The target is the flagellar protein FliT from Microvirga, or possibly one domain of it. The binding site is a mostly helical surface with both nonpolar and charged side chains, and the design is a 67-residue minibinder.

Target sequence: MTETTFENAVDEMLGRLDPIMLVIQQGGGEAALYSLQQQLIELMGLIERNPGIEAATGDLYAAAEALVIDRAASLQPMARKLRLLVEAHQRFRNQLSAARPLKPGHKGVWLHGNLRFAA

Starting binder sequence: MELLNELKGSPLAKAIIRRLARVIEKGGSEEQAKKAYELAIESLAIDLGDPEEAKKFVDKVVEKAKQ

Computed backbone of the complex, before any changes:
Amino acid sequence: MTETTFENAVDEMLGRLDPIMLVIQQGGGEAALYSLQQQLIELMGLIERNPGIEAATGDLYAAAEALVIDRAASLQPMARKLRLLVEAHQRFRNQLSAARPLKPGHKGVWLHGNLRFAA
Amino acid sequence: MELLNELKGSPLAKAIIRRLARVIEKGGSEEQAKKAYELAIESLAIDLGDPEEAKKFVDKVVEKAKQ
Repeated sequence: MTETTFENAVDEMLGRLDPIMLVIQQGGGEAALYSLQQQLIELMGLIERNPGIEAATGDLYAAAEALVIDRAASLQPMARKLRLLVEAHQRFRNQLSAARPLKPGHKGVWLHGNLRFAA
Repeated sequence: MELLNELKGSPLAKAIIRRLARVIEKGGSEEQAKKAYELAIESLAIDLGDPEEAKKFVDKVVEKAKQ
């Protein structure tokens, strides 16, 4: 796989993330969180991971989860949590800009198998 | 839960597994529990490179969450 082809694949997956992030920002519930989980799992299966990417990924999900759960409870102003989600999303994209492809010998099997026995 | 603190998976996998435990504890719908279960196994399996080991661990979490 060429470096340009990998960058396009990552860009496409980040693009699929954008509509999910909008749904969450606009009042989406737990179904949107599961969609976010699915997209993050898929993306993590394509890239060589490092502590920065892992932290940014966890922070993004944590920010989204906090927003969805607290909004369902109807207990607090959401402006700060929305801002934190937007910032976590930007940091996640920044971390992925230098991502490298996962070595084919280990994680490629998961992509070809599509995790069928888990799904 | 002590089991979740010992998980060596990524922060994403830990968060997904914690969500699964909470769905089971609150008695969520069968569909929600199944979805959360599948995603937890998928995420941890990627971290471990071993779907069978991931399932064993997630099954332990599910068992403890039902207690």

All structures and outcomes here are computational predictions, untested by experiment.

Initially, helix 1 of the binder sets Leu12, Ala15 and Ile16 against a target patch that includes Leu40, Ile41 and Tyr61. Helix 2 gathers Leu39, Ser43 and Ile46 around target Ile41, and its Asp47 forms a salt bridge with target Arg49. Each round mutates the parent, meaning the best design so far.

## Round 1

Ile46Leu ranks higher than the starting design and becomes the parent. Isoleucine at this helix 2 position rests on target Ile41, whereas leucine lies against target Met44 and Gly45. Leucine branches farther from the backbone, which may help it cover the flat spot that glycine leaves on the target helix. The binder shifts, giving up the contacts of its Ser10 with target Glu54 and its Pro51 with target Trp110.

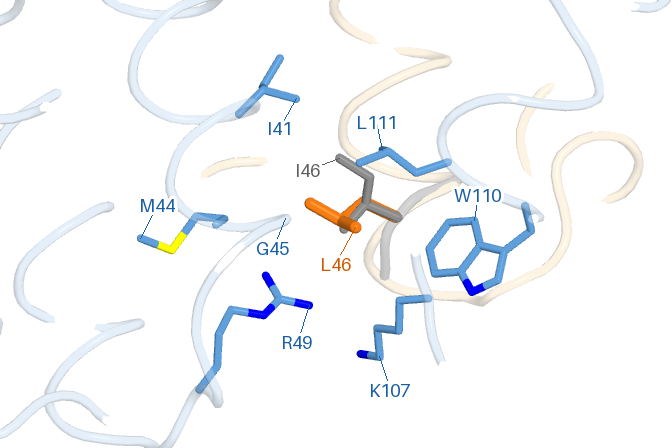
Ile46Leu is shown with the old side chain in gray, the new one in orange, and target residues including Ile41, Met44 and Gly45 in blue. The close-ups each come from a single predicted structure, whose polar contacts are dashed; the discussion ignores those that don't recur across predictions.

## Round 2

Ala45Tyr/Gly49Leu is far inferior by the score and is discarded. Neither position makes a consistent target contact before or after mutation, yet the binder moves, separating its Leu39 from target Ile41 and its Leu46 from target Gly45. Added bulk or reduced loop flexibility may disturb helix 2 indirectly.

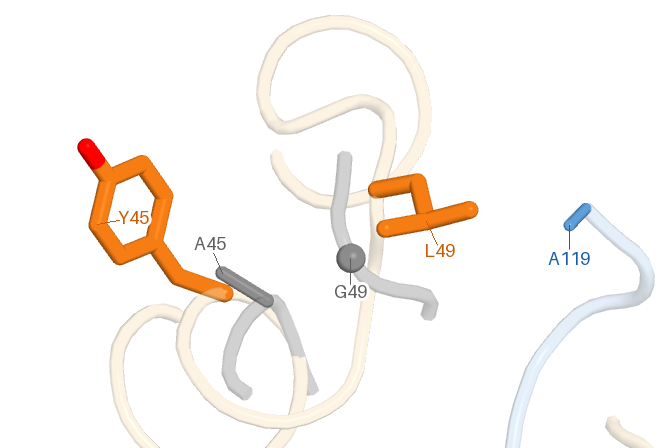
Ala45Tyr/Gly49Leu is shown with target Ala119, with the parent superposed on the variant's pose.

## Round 3

Arg22Tyr/Glu42Gln/Asp47Ile is predicted to be severely damaging. In the parent, Arg22 and Glu42 only graze target Glu65 and Leu115, respectively, while Asp47 pairs with target Arg49. Removing that salt bridge is a plausible cause, but the variant cannot be placed reliably on the target, so its contacts are unknown.

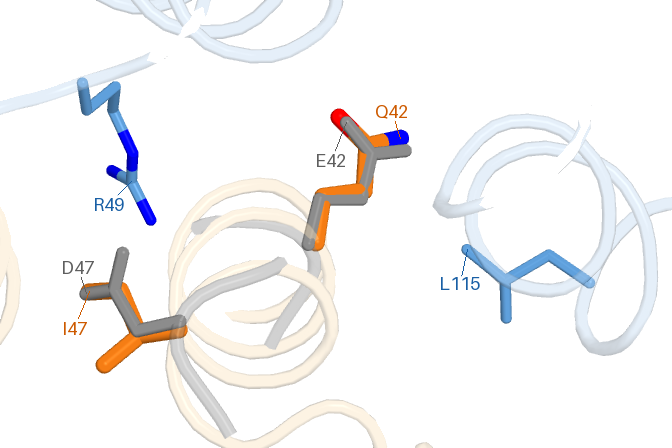
Glu42Gln/Asp47Ile is overlaid on the parent's pose beside target Arg49 and Leu115.

## Round 4

Ala15Leu ranks far lower, and the parent is retained. The small helix 1 alanine sits against target Tyr61, and with leucine no dependable binding mode emerges. The larger side chain is apparently hard to accommodate in this parent.

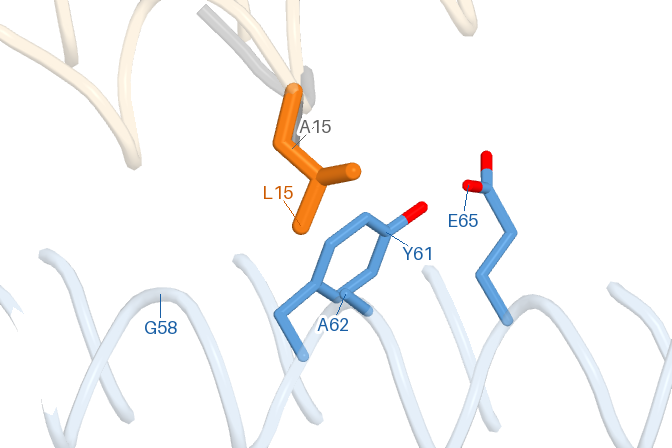
Ala15Leu is overlaid on the parent's pose near target Gly58, Tyr61, Ala62 and Glu65.

## Round 5

Ala15Leu/Leu20Ala/Glu42Lys is superior by the score, and all three mutations are carried forward. Where alanine reaches only target Tyr61, Leu15 also covers Gly58 and Ala62, small residues that leave room for a nonpolar side chain beside the ring. Binder position 42 trades a glancing contact with target Leu115 for packing against Ile41, and position 20 has no stable target contact in either form. In the shifted pose, binder Arg18 gains a salt bridge with target Glu65.

Since Ala15Leu alone is damaging in round 4, its effect depends on one or both accompanying mutations. These may let the helices settle so that the leucine fits.

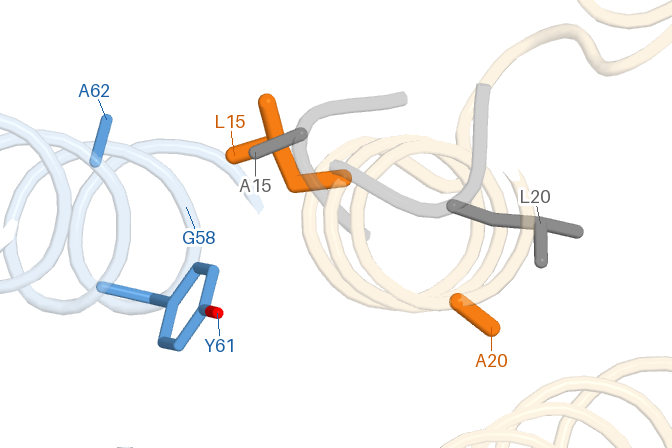
Ala15Leu/Leu20Ala is shown with target Gly58, Tyr61 and Ala62.

## Round 6

Gly9Ala/Leu12Lys/Ile16Met ranks far below the new parent. The parent's Gly9 is peripheral, but its Leu12 nestles among target Leu40, Thr57 and Tyr61, and its Ile16 meets target Gln37 and Ile41. The variant yields no trustworthy complex. Burying a lysine charge in this largely nonpolar patch is a likely cost, although that mutation is not tested alone.

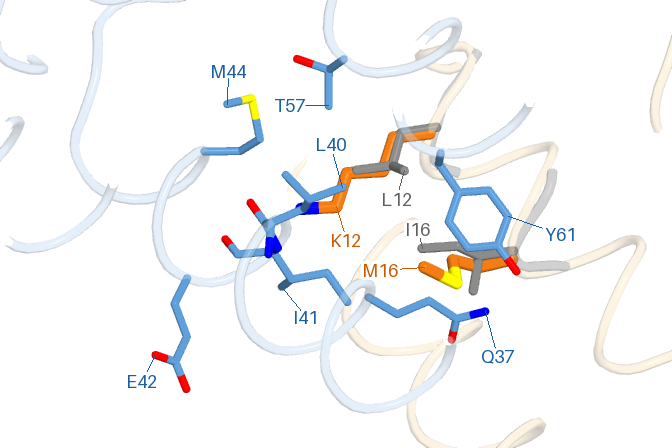
Leu12Lys/Ile16Met is overlaid on the parent's pose among target Gln37, Leu40, Ile41, Thr57 and Tyr61.

## Round 7

Leu12Ile/Ser43Ala is predicted to be highly damaging and is dropped. Binder Leu12 normally engages target Leu40, Thr57 and Tyr61, and binder Ser43 abuts target Ile41. After mutation, the binder's placement is uncertain. Both changes are chemically modest, suggesting that exact side-chain shape at position 12, the hydroxyl at position 43, or both matter.

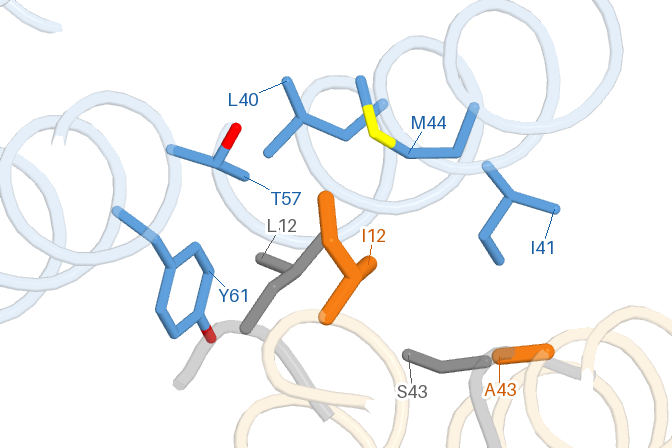
Leu12Ile/Ser43Ala appears with target Leu40, Ile41, Met44, Thr57 and Tyr61.

## Round 8

With Arg19Lys/Asp47Tyr, the design is far inferior by the score. The parent's Arg19 lies along target Glu65 and Ile69, and its Asp47 pairs with target Arg49. No reliable arrangement is found for the variant. Lysine preserves a charge whereas tyrosine removes one, so the missing salt bridge is again a suspect, as in round 3.

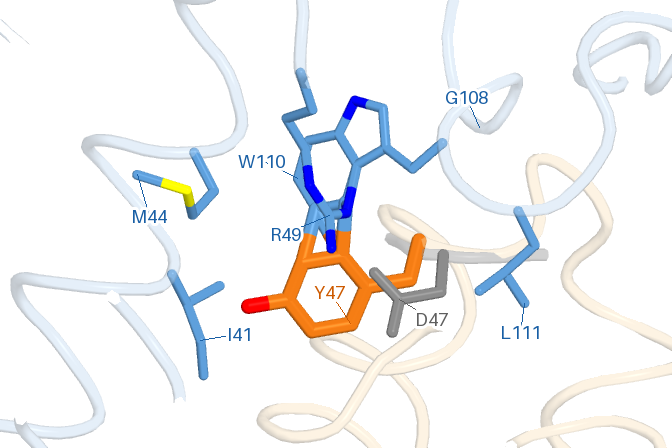
Asp47Tyr is shown with target residues including Met44, Arg49 and Trp110.

## Round 9

Lys8Ile is predicted to be tolerated, ranking about level with the parent, and is not adopted. This loop lysine brushes target Leu115, and isoleucine makes similarly faint contact with target Asn114, Leu115 and Arg116. The position seems to contribute little with either side chain.

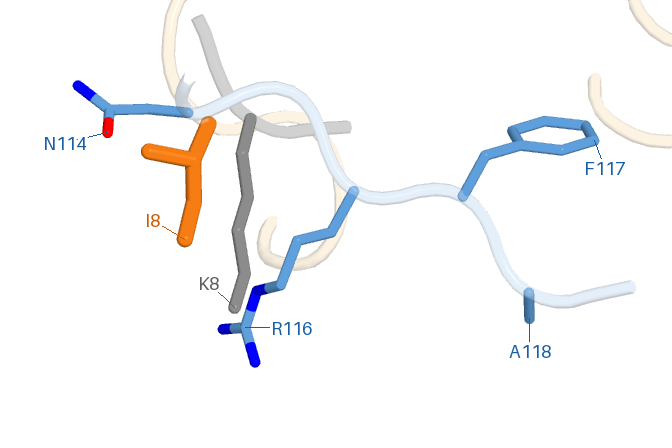
Lys8Ile appears beside target Asn114, Arg116, Phe117 and Ala118.

## Round 10

Leu15Phe/Leu46Met ranks much lower, so both leucines stay. Binder Leu15 covers target Gly58, Tyr61 and Ala62, while binder Leu46 covers target Ile41, Met44 and Gly45. The variant's docking is unresolved. An aromatic ring may be too large for the first site, or flexible methionine may fill the second less well.

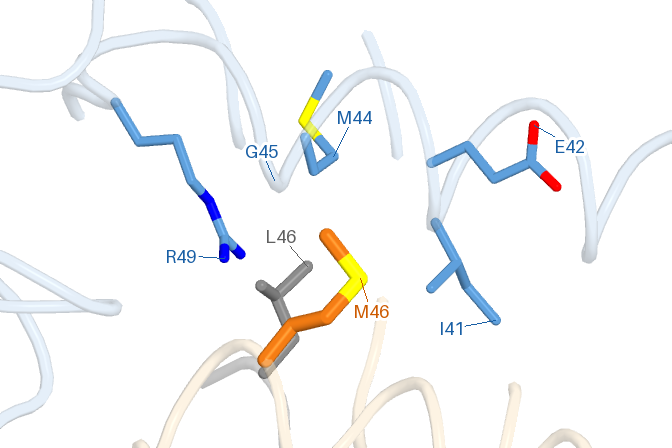
Leu46Met is overlaid on the parent's pose near target Ile41, Met44 and Gly45.

## Round 11

A large drop in rank follows Ser10Gly/Arg19Pro. In the parent, Ser10 skims target Glu54 and Arg19 leans on target Glu65 and Ile69, but the variant has no credible bound model. Proline probably distorts helix 1 in addition to removing the long arginine side chain, and glycine may loosen the preceding loop.

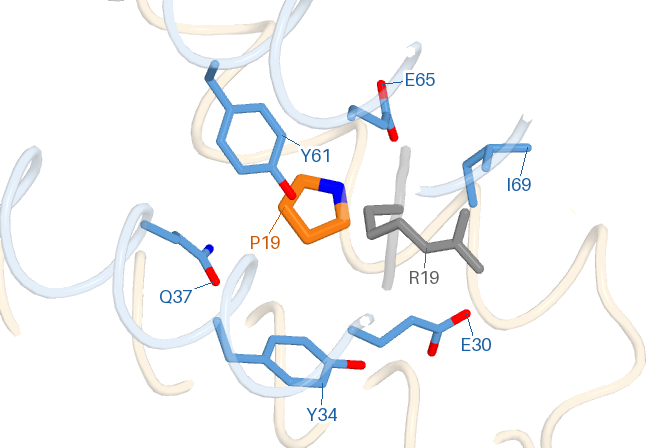
Arg19Pro is shown with target residues including Glu30, Tyr61, Glu65 and Ile69.

## Round 12

Ile16Leu/Leu46Tyr is greatly inferior by the score and is set aside. Binder Leu16 keeps the contacts with target Gln37 and Ile41 and adds Tyr61, but binder Tyr46 holds only target Gly45, losing Ile41 and Met44. The binder also moves, parting its Arg18 from target Glu65 and its Ala36 from target Tyr34. A poorly fitting tyrosine could explain this, though position 16 may share responsibility.

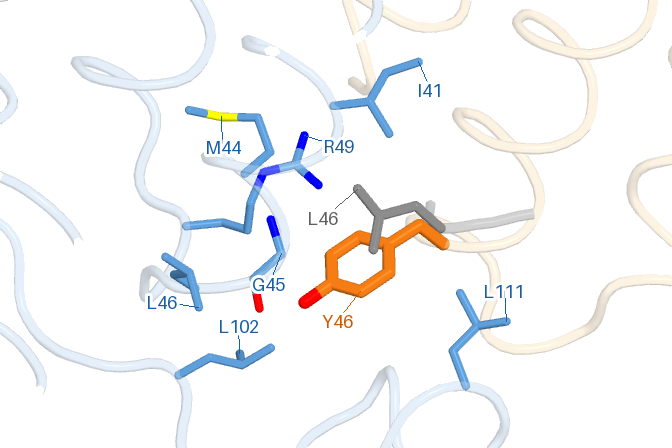
Leu46Tyr appears with target residues including Ile41, Met44, Gly45 and Arg49.

## Round 13

Leu7Tyr/Lys26Met/Leu46Ala is predicted to be very damaging. Binder position 7 switches from target Leu115 to Phe117, and position 26 remains without a lasting contact. Binder Ala46 only grazes target Ile41 and Trp110, forfeiting leucine's packing against Ile41, Met44 and Gly45, which is probably the main loss. The salt bridge from binder Arg18 to target Glu65 also disappears.

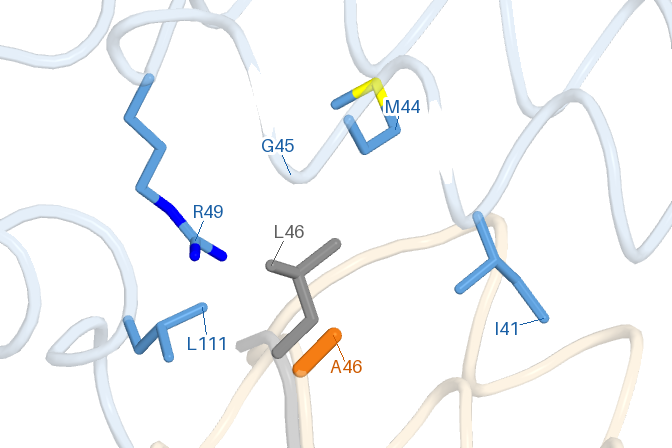
Leu46Ala is shown facing target Ile41, Met44, Gly45, Arg49 and Leu111.

## Round 14

Arg18Leu/Arg19Glu ranks far lower, leaving the round 5 design as parent. Both arginines engage target Glu65, Arg18 through a salt bridge and Arg19 through packing that extends to target Ile69. The variant cannot be positioned with confidence. Removing two positive charges and adding a negative one near a glutamate plausibly turns attraction into repulsion.

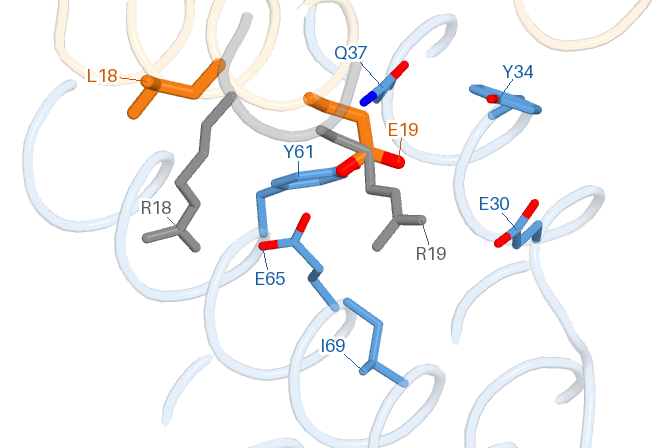
Arg18Leu/Arg19Glu appears with target residues including Glu30, Glu65 and Ile69.

## Round 15

Glu6Asn/Glu25Gln is predicted to be advantageous and becomes the parent. Binder Glu6 lightly touches target Arg116, whereas Asn6 has no persistent target contact, nor does either residue at position 25. The pose nevertheless shifts: binder Ser10 and Pro11 now rest on target Trp110, and binder Asp47 forms a backbone-to-backbone hydrogen bond with it. Binder Arg18 loses its salt bridge with target Glu65. The gains around the tryptophan may account for the higher rank, but contacts at the mutated positions do not explain them.

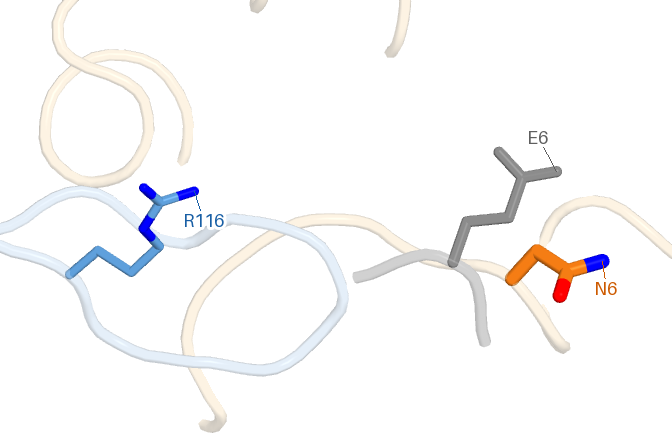
Glu6Asn is shown with target Arg116.

## Round 16

Against this parent, Pro11Glu/Leu39Tyr/Leu48His is far inferior by the score. Binder Pro11 contacts target Glu54 and Trp110, binder Leu39 lies among target Tyr34, Gln37 and Gln38, and binder Leu48 skirts target Val109 and Trp110. With no reliable model of the variant complex, charge repulsion at position 11 and crowding at position 39 are both possible causes.

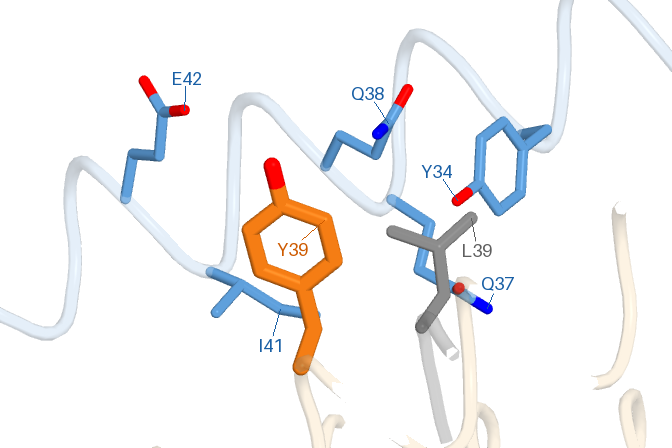
Leu39Tyr appears among target residues including Tyr34, Gln37 and Gln38.

## Round 17

Leu15Ile ranks far lower and is not kept. The binder's leucine fits against target Gly58, Tyr61 and Ala62, while its isomer leaves the binding mode undetermined. Because size and hydrophobicity are nearly unchanged, shape is the likely cause: isoleucine branches next to the backbone, which may suit both this surface and the binder's helix less well.

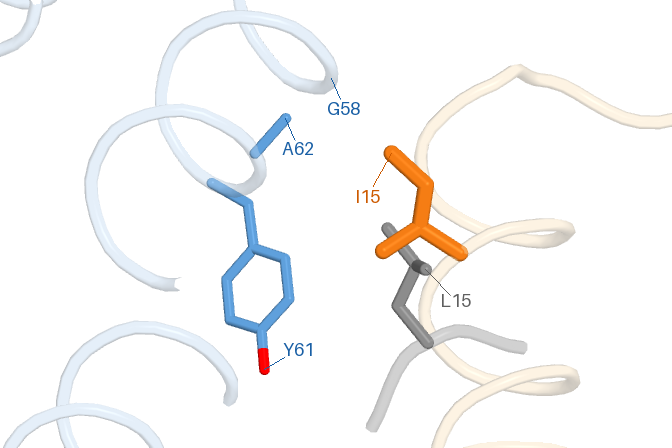
Leu15Ile is shown against target Gly58, Tyr61 and Ala62.

## Round 18

Ser10Lys/Leu46Arg is predicted to be strongly damaging, and the parent stands. Binder Ser10 rests on target Trp110, whereas Lys10 brings a positive charge close to target Arg49. Binder Arg46 finds no stable partner in place of leucine's contacts with target Met44 and Gly45. As the pose shifts, binder Pro11 and Asp47 lose their hold on target Trp110, including the backbone hydrogen bond. Repulsion and lost nonpolar packing may both contribute.

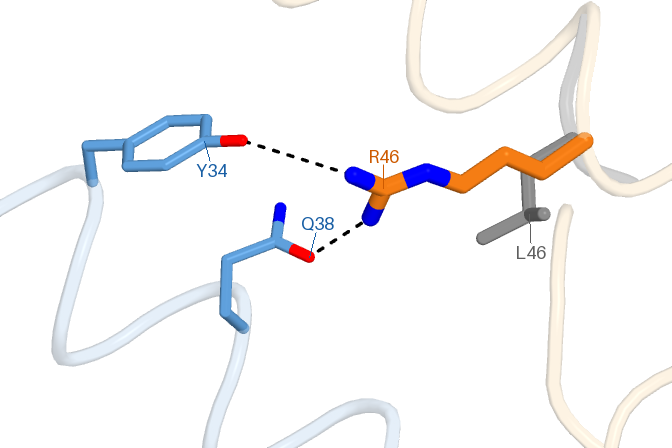
Leu46Arg is shown with target Tyr34 and Gln38, with the parent superposed on the variant's pose.

## Final design and target preferences

The best design is that of round 15, which ranks far higher than the start and carries Glu6Asn/Ala15Leu/Leu20Ala/Glu25Gln/Glu42Lys/Ile46Leu. Its interface is predicted with confidence.

Final binder sequence: MELLNNLKGSPLAKLIIRRAARVIQKGGSEEQAKKAYELAIKSLALDLGDPEEAKKFVDKVVEKAKQ

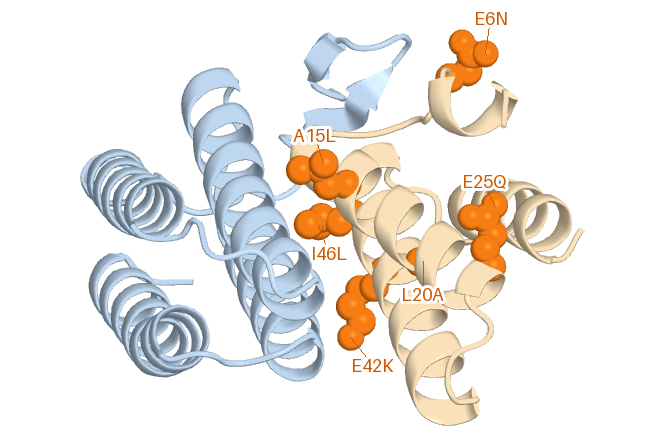
The final complex is shown with the target in pale blue, the binder in pale orange, and side chains that differ from the start as orange spheres.

The predictions favor a binder with closely fitted aliphatic side chains on two helices. On helix 1, Leu12 meets target Leu40, Thr57 and Tyr61, Leu15 meets target Gly58, Tyr61 and Ala62, and Ile16 meets target Gln37 and Ile41. On helix 2, Leu39 meets target Tyr34, Gln37 and Gln38, and Leu46 covers target Met44 and Gly45, with the small Ser43 between them against target Ile41. Single mutations support leucine over isoleucine at positions 15 and 46, although Leu15 is favored over alanine only together with Leu20Ala/Glu42Lys. Evidence for the other core positions comes from combined mutations and is less specific.

Around this core, the models favor complementary charges, with binder Arg19 facing target Glu65 and binder Asp47 facing target Arg49, and a pose that brings binder Ser10, Pro11 and Asp47 against target Trp110. They disfavor variants that put charges or aromatic rings in the aliphatic core, shorten Leu46, place proline at position 19, or remove those complementary charges.